Side-chain swaps in a minibinder against a RidA family protein

The target was a RidA family protein from Pseudomonadota.

Target sequence: MSHPQHQVYGLHKNFPICRAAKAGNFLFCSGQVPMSDDGELLQGDIQSETRFVLDALGQTLREAGMSYGNVVKANIFIANVSDFAAFNAVYSEYFPHSPPARSAIRSDLLVDARIEIELTAYSEAGGESDI

Starting binder: SRKRIYALLRETAEDENGEERTFRLYIFEDEDGDLDSVVVFDEDGRRVTAELDGDIVRVYDKNDNLLLEKRVERRR

Here is the predicted structure of the unmutated complex.
């Protein structure tokens, strides 16, 4: 039986996806939309959806022993260009000083949501030293 | 299916060690407009055990001790 080369967090029961995969010192989080644990979409305005998504990603980061300060890349998929300023105001609350590299594009999402956020994180301390 | 974010509340309580903790309470309503469920995070982004009983949110620590109880004001 082969072993995966990466550590997974939040393996999904029904789809071939996890909430995050850790490879070496990097954590690759799946794109997050505003969705409940049982797979229901959570509709709100752009700011409430953004805040929920970033909070959910925060939980994923903490499960891997990381925090928002470890985030080095963010990919933003936003459904409506007119939402960008309001999205960005909330986003800046989570990354006030040393923000990650960021790509942001307008795109239709695969679900009926306003925002999807994908984070990549890195930790120099504690990642490989626990071996 | 779809739920609507009914409210986002910020509440503070003391934990079992007497330390003040702040929580963000996401309260959802179903398509019929009834309060349906709650998701709670602490200030550190950690998911915290919580339940919605009618219009009352209860938040618990890791040992199932009640940390706070909040009645959700309903819209008319």
């Amino acid at each position: 039986m082969s072993h995966p080369q990466h550590q997974v967090y939040g393996l999904h029961k029904n789809f071939p996806i996890c909430r995050a995969a850790k490879a070496g010192n990097f954590l690759f989080c799946s794109g997050q939309v505003p969705m409940s644990d049982d797979g229901e979409l959570l509709q709100g305005d752009i700011q409430s959806e953004t805040r929920f998504v970033l909070d959910a990603l925060g939980q994923t980061l903490r499960e891997a022993g990381m925090s928002y300060g470890n985030v080095v890349k963010a990919n933003i998929f936003i459904a409506n260009v007119s939402d960008f300023a309001a999205f960005n105001a909330v986003y800046s609350e989570y990354f006030p000083h040393s923000p990650p590299a960021r790509s942001a594009i307008r795109s239709d999402l695969l679900v009926d949501a306003r925002i999807e956020i994908e984070l990549t994180a890195y930790s120099e301390a504690g990642g490989e030293s626990d071996i | 299916s779809r739920k609507r974010i009914y409210a986002l509340l910020r509440e503070t309580a003391e934990d079992e060690n007497g330390e003040e903790r702040t929580f963000r309470l996401y309260i959802f309503e179903d398509e019929d407009g009834d309060l349906d469920s709650v998701v709670v995070f602490d200030e550190d982004g950690r998911r915290v055990t919580a339940e919605l009983d009618g219009d009352i949110v209860r938040v618990y620590d890791k040992n199932d001790n009640l940390l706070l109880e909040k009645r959700v004001e309903r819209r008319r």

Every structure and outcome here was computed, and none was measured.

1. The first design combined F28→N and D44→W. Binder F28 had rested on target L42 and F52, while the backbone of D44 hydrogen-bonded to target R62. The result was a predicted loss, so the starting binder remained the incumbent. No reliable binding geometry emerged. A polar amide may have suited that hydrophobic patch poorly, though the tryptophan could also have contributed.

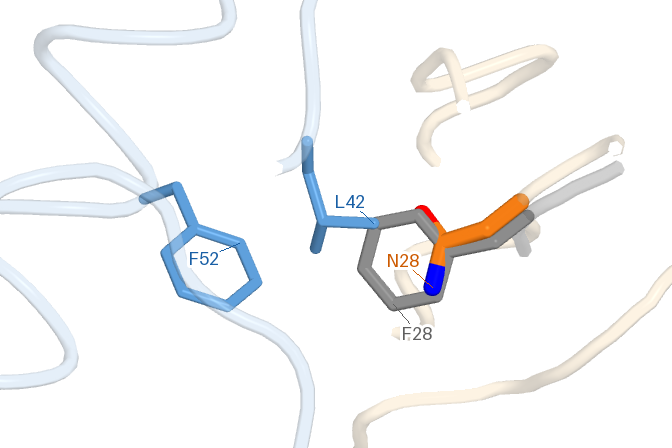
F28→N beside target L42 and F52, with the old side chain gray, the new one orange and target residues blue. Dashes in these pictures mark polar contacts in a single prediction; only those that persist from model to model count as bonds in the text.

2. Next came Y26→W, F28→M and F41→R. All three original rings touched target F52, and Y26 also hydrogen-bonded to target D55 and the backbone of R51 and F52. The modelled interaction got weaker. W26 lay against the target helix without those bonds, M28 touched only target L42, and R41 traded packing for a hydrogen bond to target Q59. Poorer coverage of F52 and the missing tyrosine bonds probably both mattered.

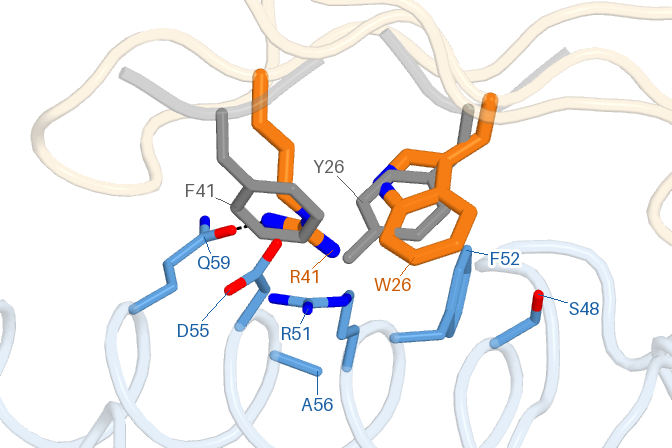
Y26→W and F41→R with target R51, F52, D55 and Q59.

3. Y26→Q and F28→W replaced the tyrosine bonded to the target helix and the phenylalanine over target L42 and F52. This pair was computed to be strongly unfavorable. The binder could not be placed with confidence. Glutamine may have lacked the necessary flat surface, or tryptophan may have been too bulky.

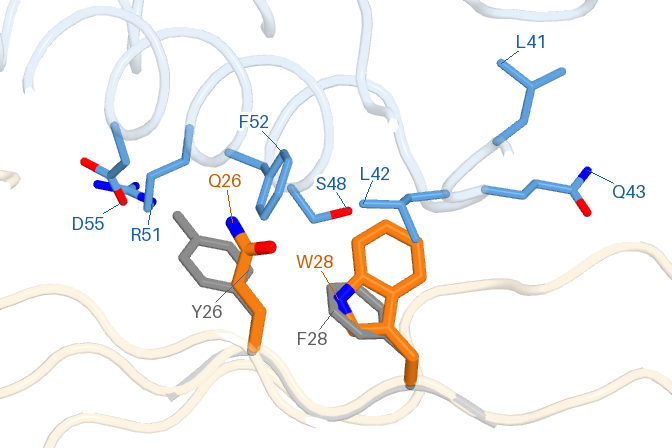
Y26→Q and F28→W, overlaid on the incumbent's pose, near target L42, R51, F52 and D55.

4. R10→E reversed a positive charge near target R51, and V39→I enlarged a side chain touching target F52. A predicted gain made this the incumbent. E10 had no stable partner, I39 still touched F52, and binder R24 took over from Y26 in packing against target R51. Reduced repulsion or fuller hydrophobic packing could explain it.

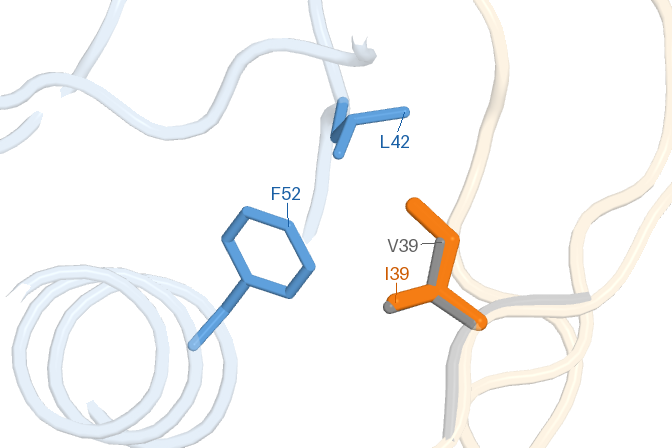
V39→I beside target L42 and F52.

5. G45→K and R46→I altered a binder loop, where G45 had a backbone hydrogen bond with target Q59 and R46 lay against the like-charged target R62. The prediction hardly moved, and the incumbent stayed. I46 contacted target Q59, R62 and E63, but K45 lacked the backbone bond and binder R47 lost its salt bridge to target D37. New packing may have offset the lost polar contacts.

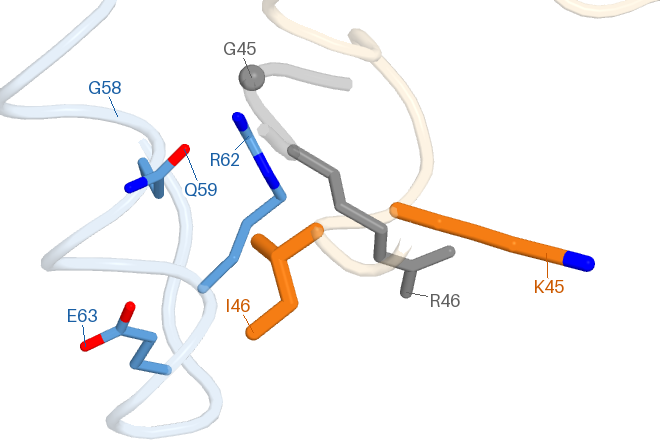
G45→K and R46→I near target Q59, R62 and E63.

6. L8→V shortened a first-strand residue that grazed target R51, while N17→D changed a loop residue with no lasting target contact. The modelled interaction got stronger, and both swaps were kept. V8 only brushed target S48 and R51, and D17 remained unengaged. The benefit may have been indirect: binder S1 gained a backbone bond to target L41, and binder I5 and Y26 packed against target L42 and R51, respectively.

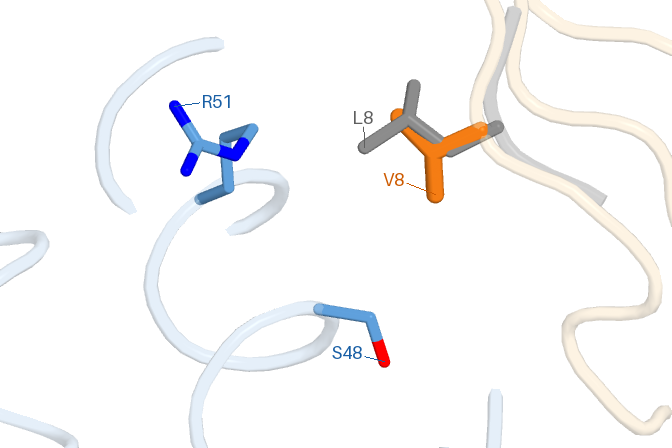
L8→V near target S48 and R51.

7. This design carried K3→R, R24→Y, Y26→L and R46→I. K3 and R24 had formed salt bridges with target E40 and D55, respectively, Y26 had bonded to the target helix, and R46 had touched target R62. A large predicted loss followed, with no trustworthy pose. Removing both hydrogen-bonding partners of D55 was a plausible cause, although no swap was isolated.

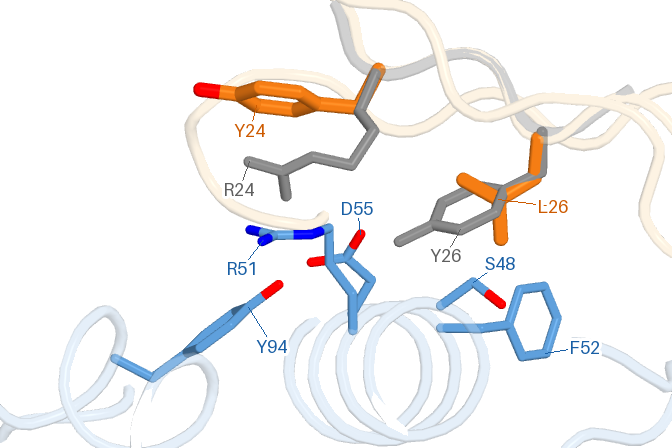
Y26→L and R24→Y, overlaid on the incumbent's pose, near target R51, F52, D55 and Y94.

8. F28→L came with E43→D and D64→G. By then F28 rested only on target L42, and neither loop residue had a steady target contact. The set was computed to be favorable and became the incumbent. L28 kept the L42 contact, and binder I39 reached target S36. Leucine perhaps let the sheet settle more comfortably, but the loop swaps could share the credit.

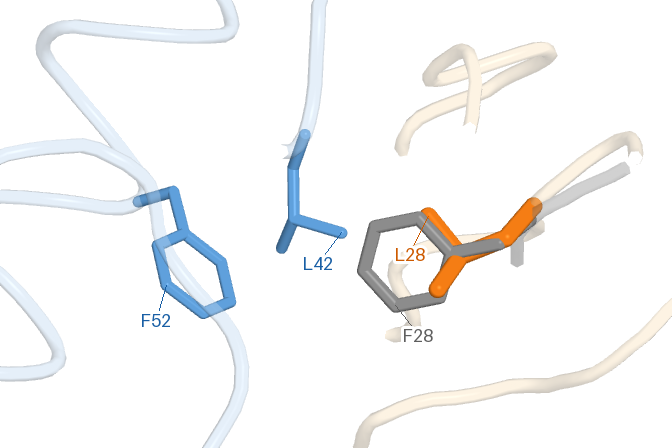
F28→L beside target L42 and F52.

9. V8→A trimmed a residue that skimmed target S48 and R51, and F41→M replaced the ring on target F52, D55 and A56. Together they weakened the modelled interaction. M41 kept those partners and added target Q59, but A8 lost touch, and binder Y26, I39 and R47 each gave up a contact. The rigid ring may have helped position its neighbors.

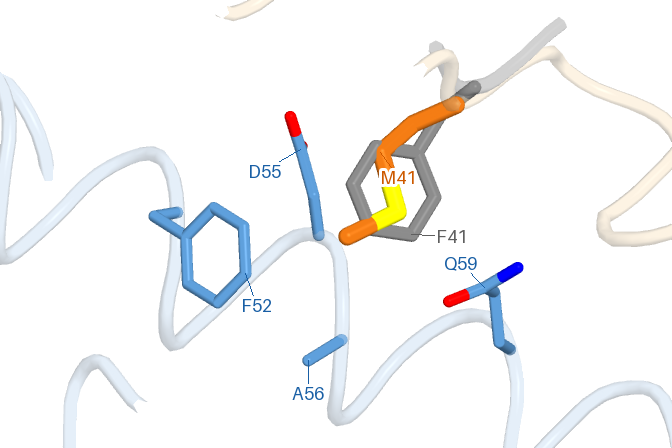
F41→M against target F52, D55, A56 and Q59.

10. I5→E, R24→Y and I39→K were tried together. I5 had nestled against target L42, Q43, G44 and S48, R24 had engaged target R51, D55 and Y94, and I39 had touched target S36 and F52. The predicted loss was large. With no dependable complex to inspect, the cost of burying charges at two hydrophobic positions was only a likely explanation.

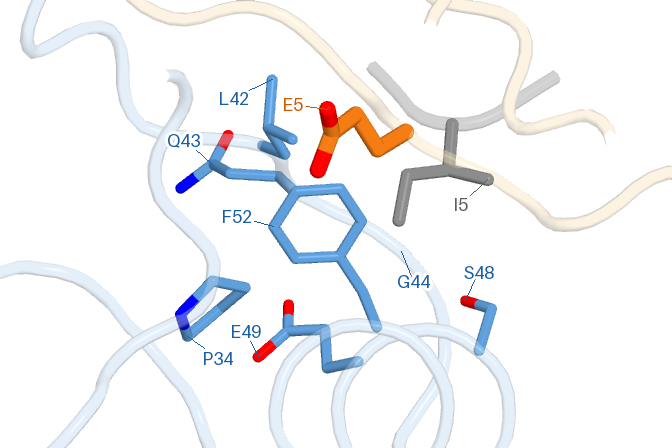
I5→E, overlaid on the incumbent's pose, among target L42, Q43, G44 and S48.

11. R4→K changed a residue that scarcely reached target Q43, while I5→S and I39→D replaced the isoleucines on target L42 and F52, respectively. The modelled interaction got much weaker, and no convincing pose was found. Losing nonpolar surface at both isoleucines probably mattered more than the conservative lysine swap.

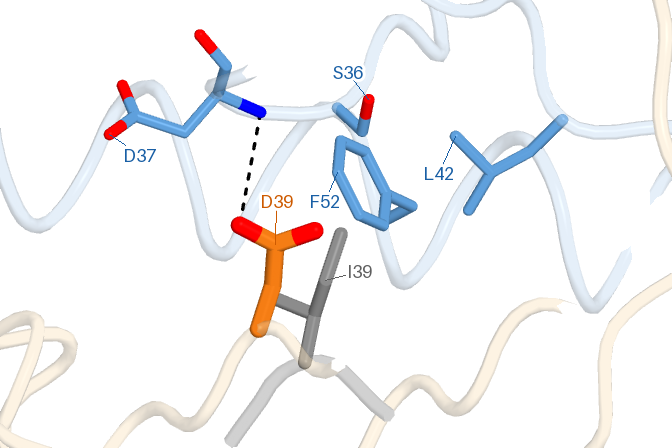
I39→D near target S36, D37, L42 and F52.

12. R46→K and R47→K exchanged two loop arginines, the first against target R62, the second touching target Q59 and paired with D37. The computed outcome was essentially unchanged, and neither swap was kept. K46 only grazed Q59 and R62, while K47 preserved the salt bridge and added a backbone bond to Q59. Either basic side chain appeared adequate here.

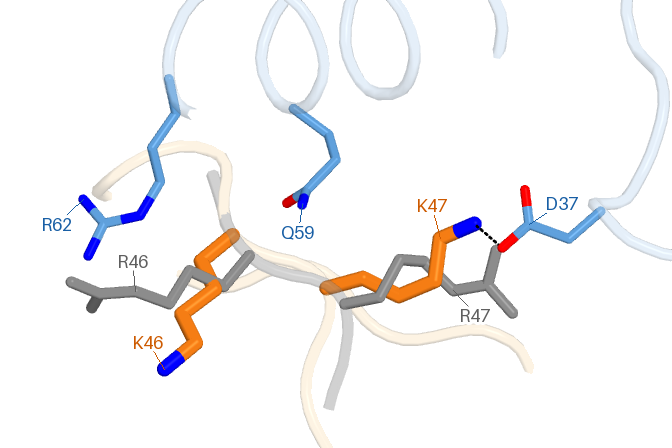
R46→K and R47→K with target D37, Q59 and R62.

13. F41→Y added a hydroxyl to the ring on target F52, D55 and A56, and R46→D reversed the charge beside target R62. This design was predicted to be about level with the incumbent, which stayed. D46 formed a salt bridge with R62, but Y41 packed only against D55. Better electrostatics may have balanced poorer packing.

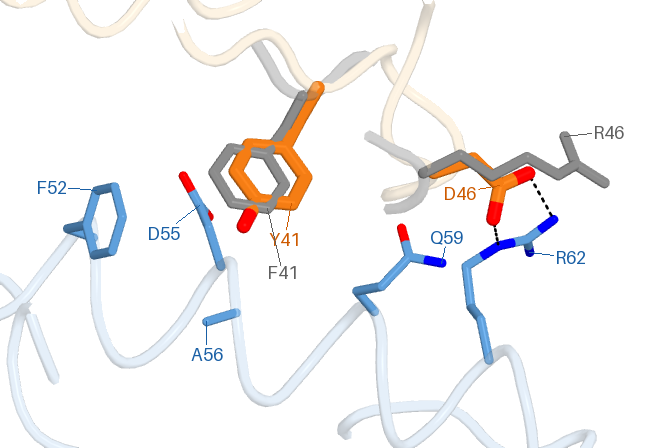
F41→Y and R46→D with target F52, D55, A56 and R62.

14. S1→P, L28→D and F41→L followed. S1 had hydrogen-bonded to target E40 and L41, L28 had touched target L42, and F41 had covered part of the target helix. The combination was computed to be highly unfavorable, and its placement was uncertain. A carboxylate facing L42 was one suspect, consistent with the asparagine in design 1.

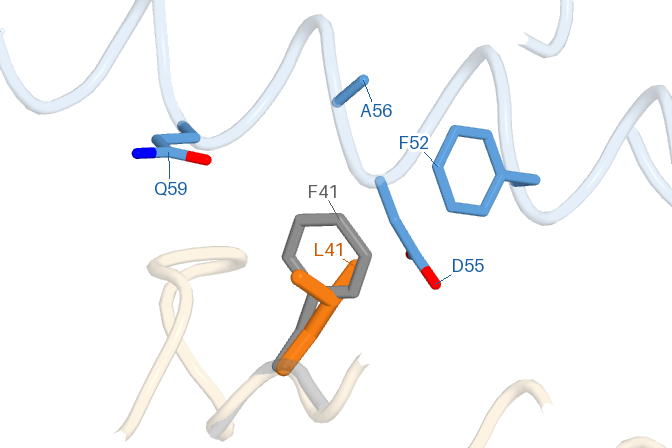
F41→L, overlaid on the incumbent's pose, near target F52, D55 and A56.

15. I5→F enlarged the side chain against target L42, Q43, G44 and S48, and I39→R put a charge where isoleucine had met target S36 and F52. The outcome was a predicted loss. Yet F5 also reached target P34, E49 and F52, and R39 formed a salt bridge with target D37. Binder S1 lost its backbone bond to target L41, so crowding, or the cost of desolvating arginine, may have outweighed the additions.

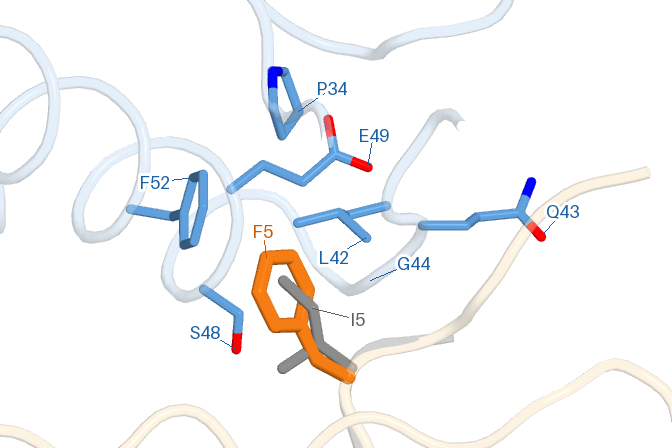
I5→F among target P34, L42, S48, E49 and F52.

16. E14→Y, D42→A, T49→S and Y60→F all changed binder residues without persistent target contacts. They produced a predicted gain and were carried forward. None of the new side chains engaged the target steadily either, so the contacts did not explain the result.

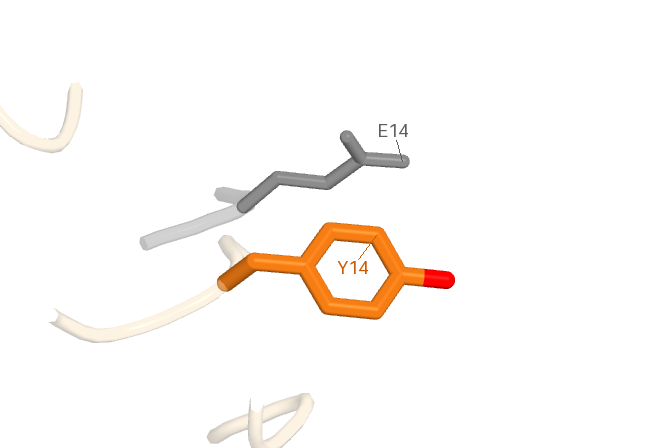
E14→Y, with no target residue near enough to draw.

17. I5→Q and F41→R replaced the isoleucine beside target L42 and S48 and the ring on target F52, D55 and A56. The modelled interaction became far weaker. Q5 hydrogen-bonded to the backbone of target L42, and R41 to target Q59. However, R41 missed F52, binder Y26 lost its bonds to the helix backbone, and binder D44 lost its bond to target R62. The new polar contacts apparently could not compensate.

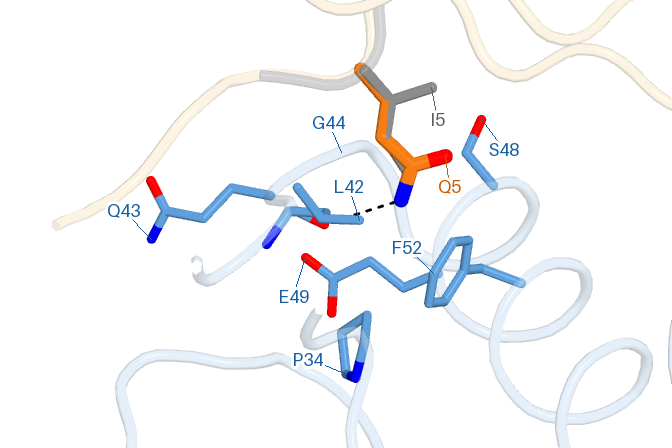
I5→Q among target L42, Q43, G44 and S48.

The best overall was design 16, a large predicted gain over the start. It carried L8→V, R10→E, E14→Y, N17→D, F28→L, V39→I, D42→A, E43→D, T49→S, Y60→F and D64→G.

Final binder: SRKRIYAVLEETAYDEDGEERTFRLYILEDEDGDLDSVIVFADDGRRVSAELDGDIVRVFDKNGNLLLEKRVERRR

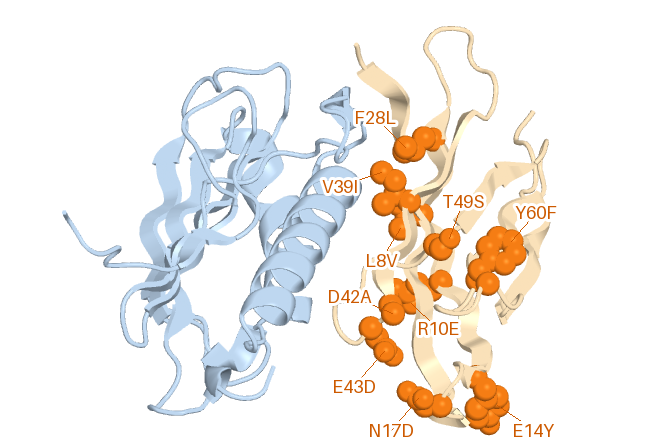
The final complex, with the target pale blue, the binder pale orange and side chains that differ from the start as orange spheres.

The predictions favored a binder that paired its backbone at S1, K3 and I5 with the target strand at L41 and Q43, then covered target L42, F52 and their surroundings with hydrophobic side chains. The preferred set was isoleucine at binder positions 5 and 39, leucine at 28 and phenylalanine at 41. Tyrosine at 26 supplied both a ring for packing and a hydroxyl for hydrogen bonds to the helix. Around this core, basic residues at binder positions 2, 3, 24 and 47 met target D112, E40, D55 and D37, respectively, while position 46 appeared tolerant of varied chemistry.

Because swaps always came in groups, these preferences remain inferences. The predictions argued against polar or charged replacements at 5, 28 and 39, against giving up Y26 or the aromatic ring at 41, and against trading core packing for an extra hydrogen bond or salt bridge.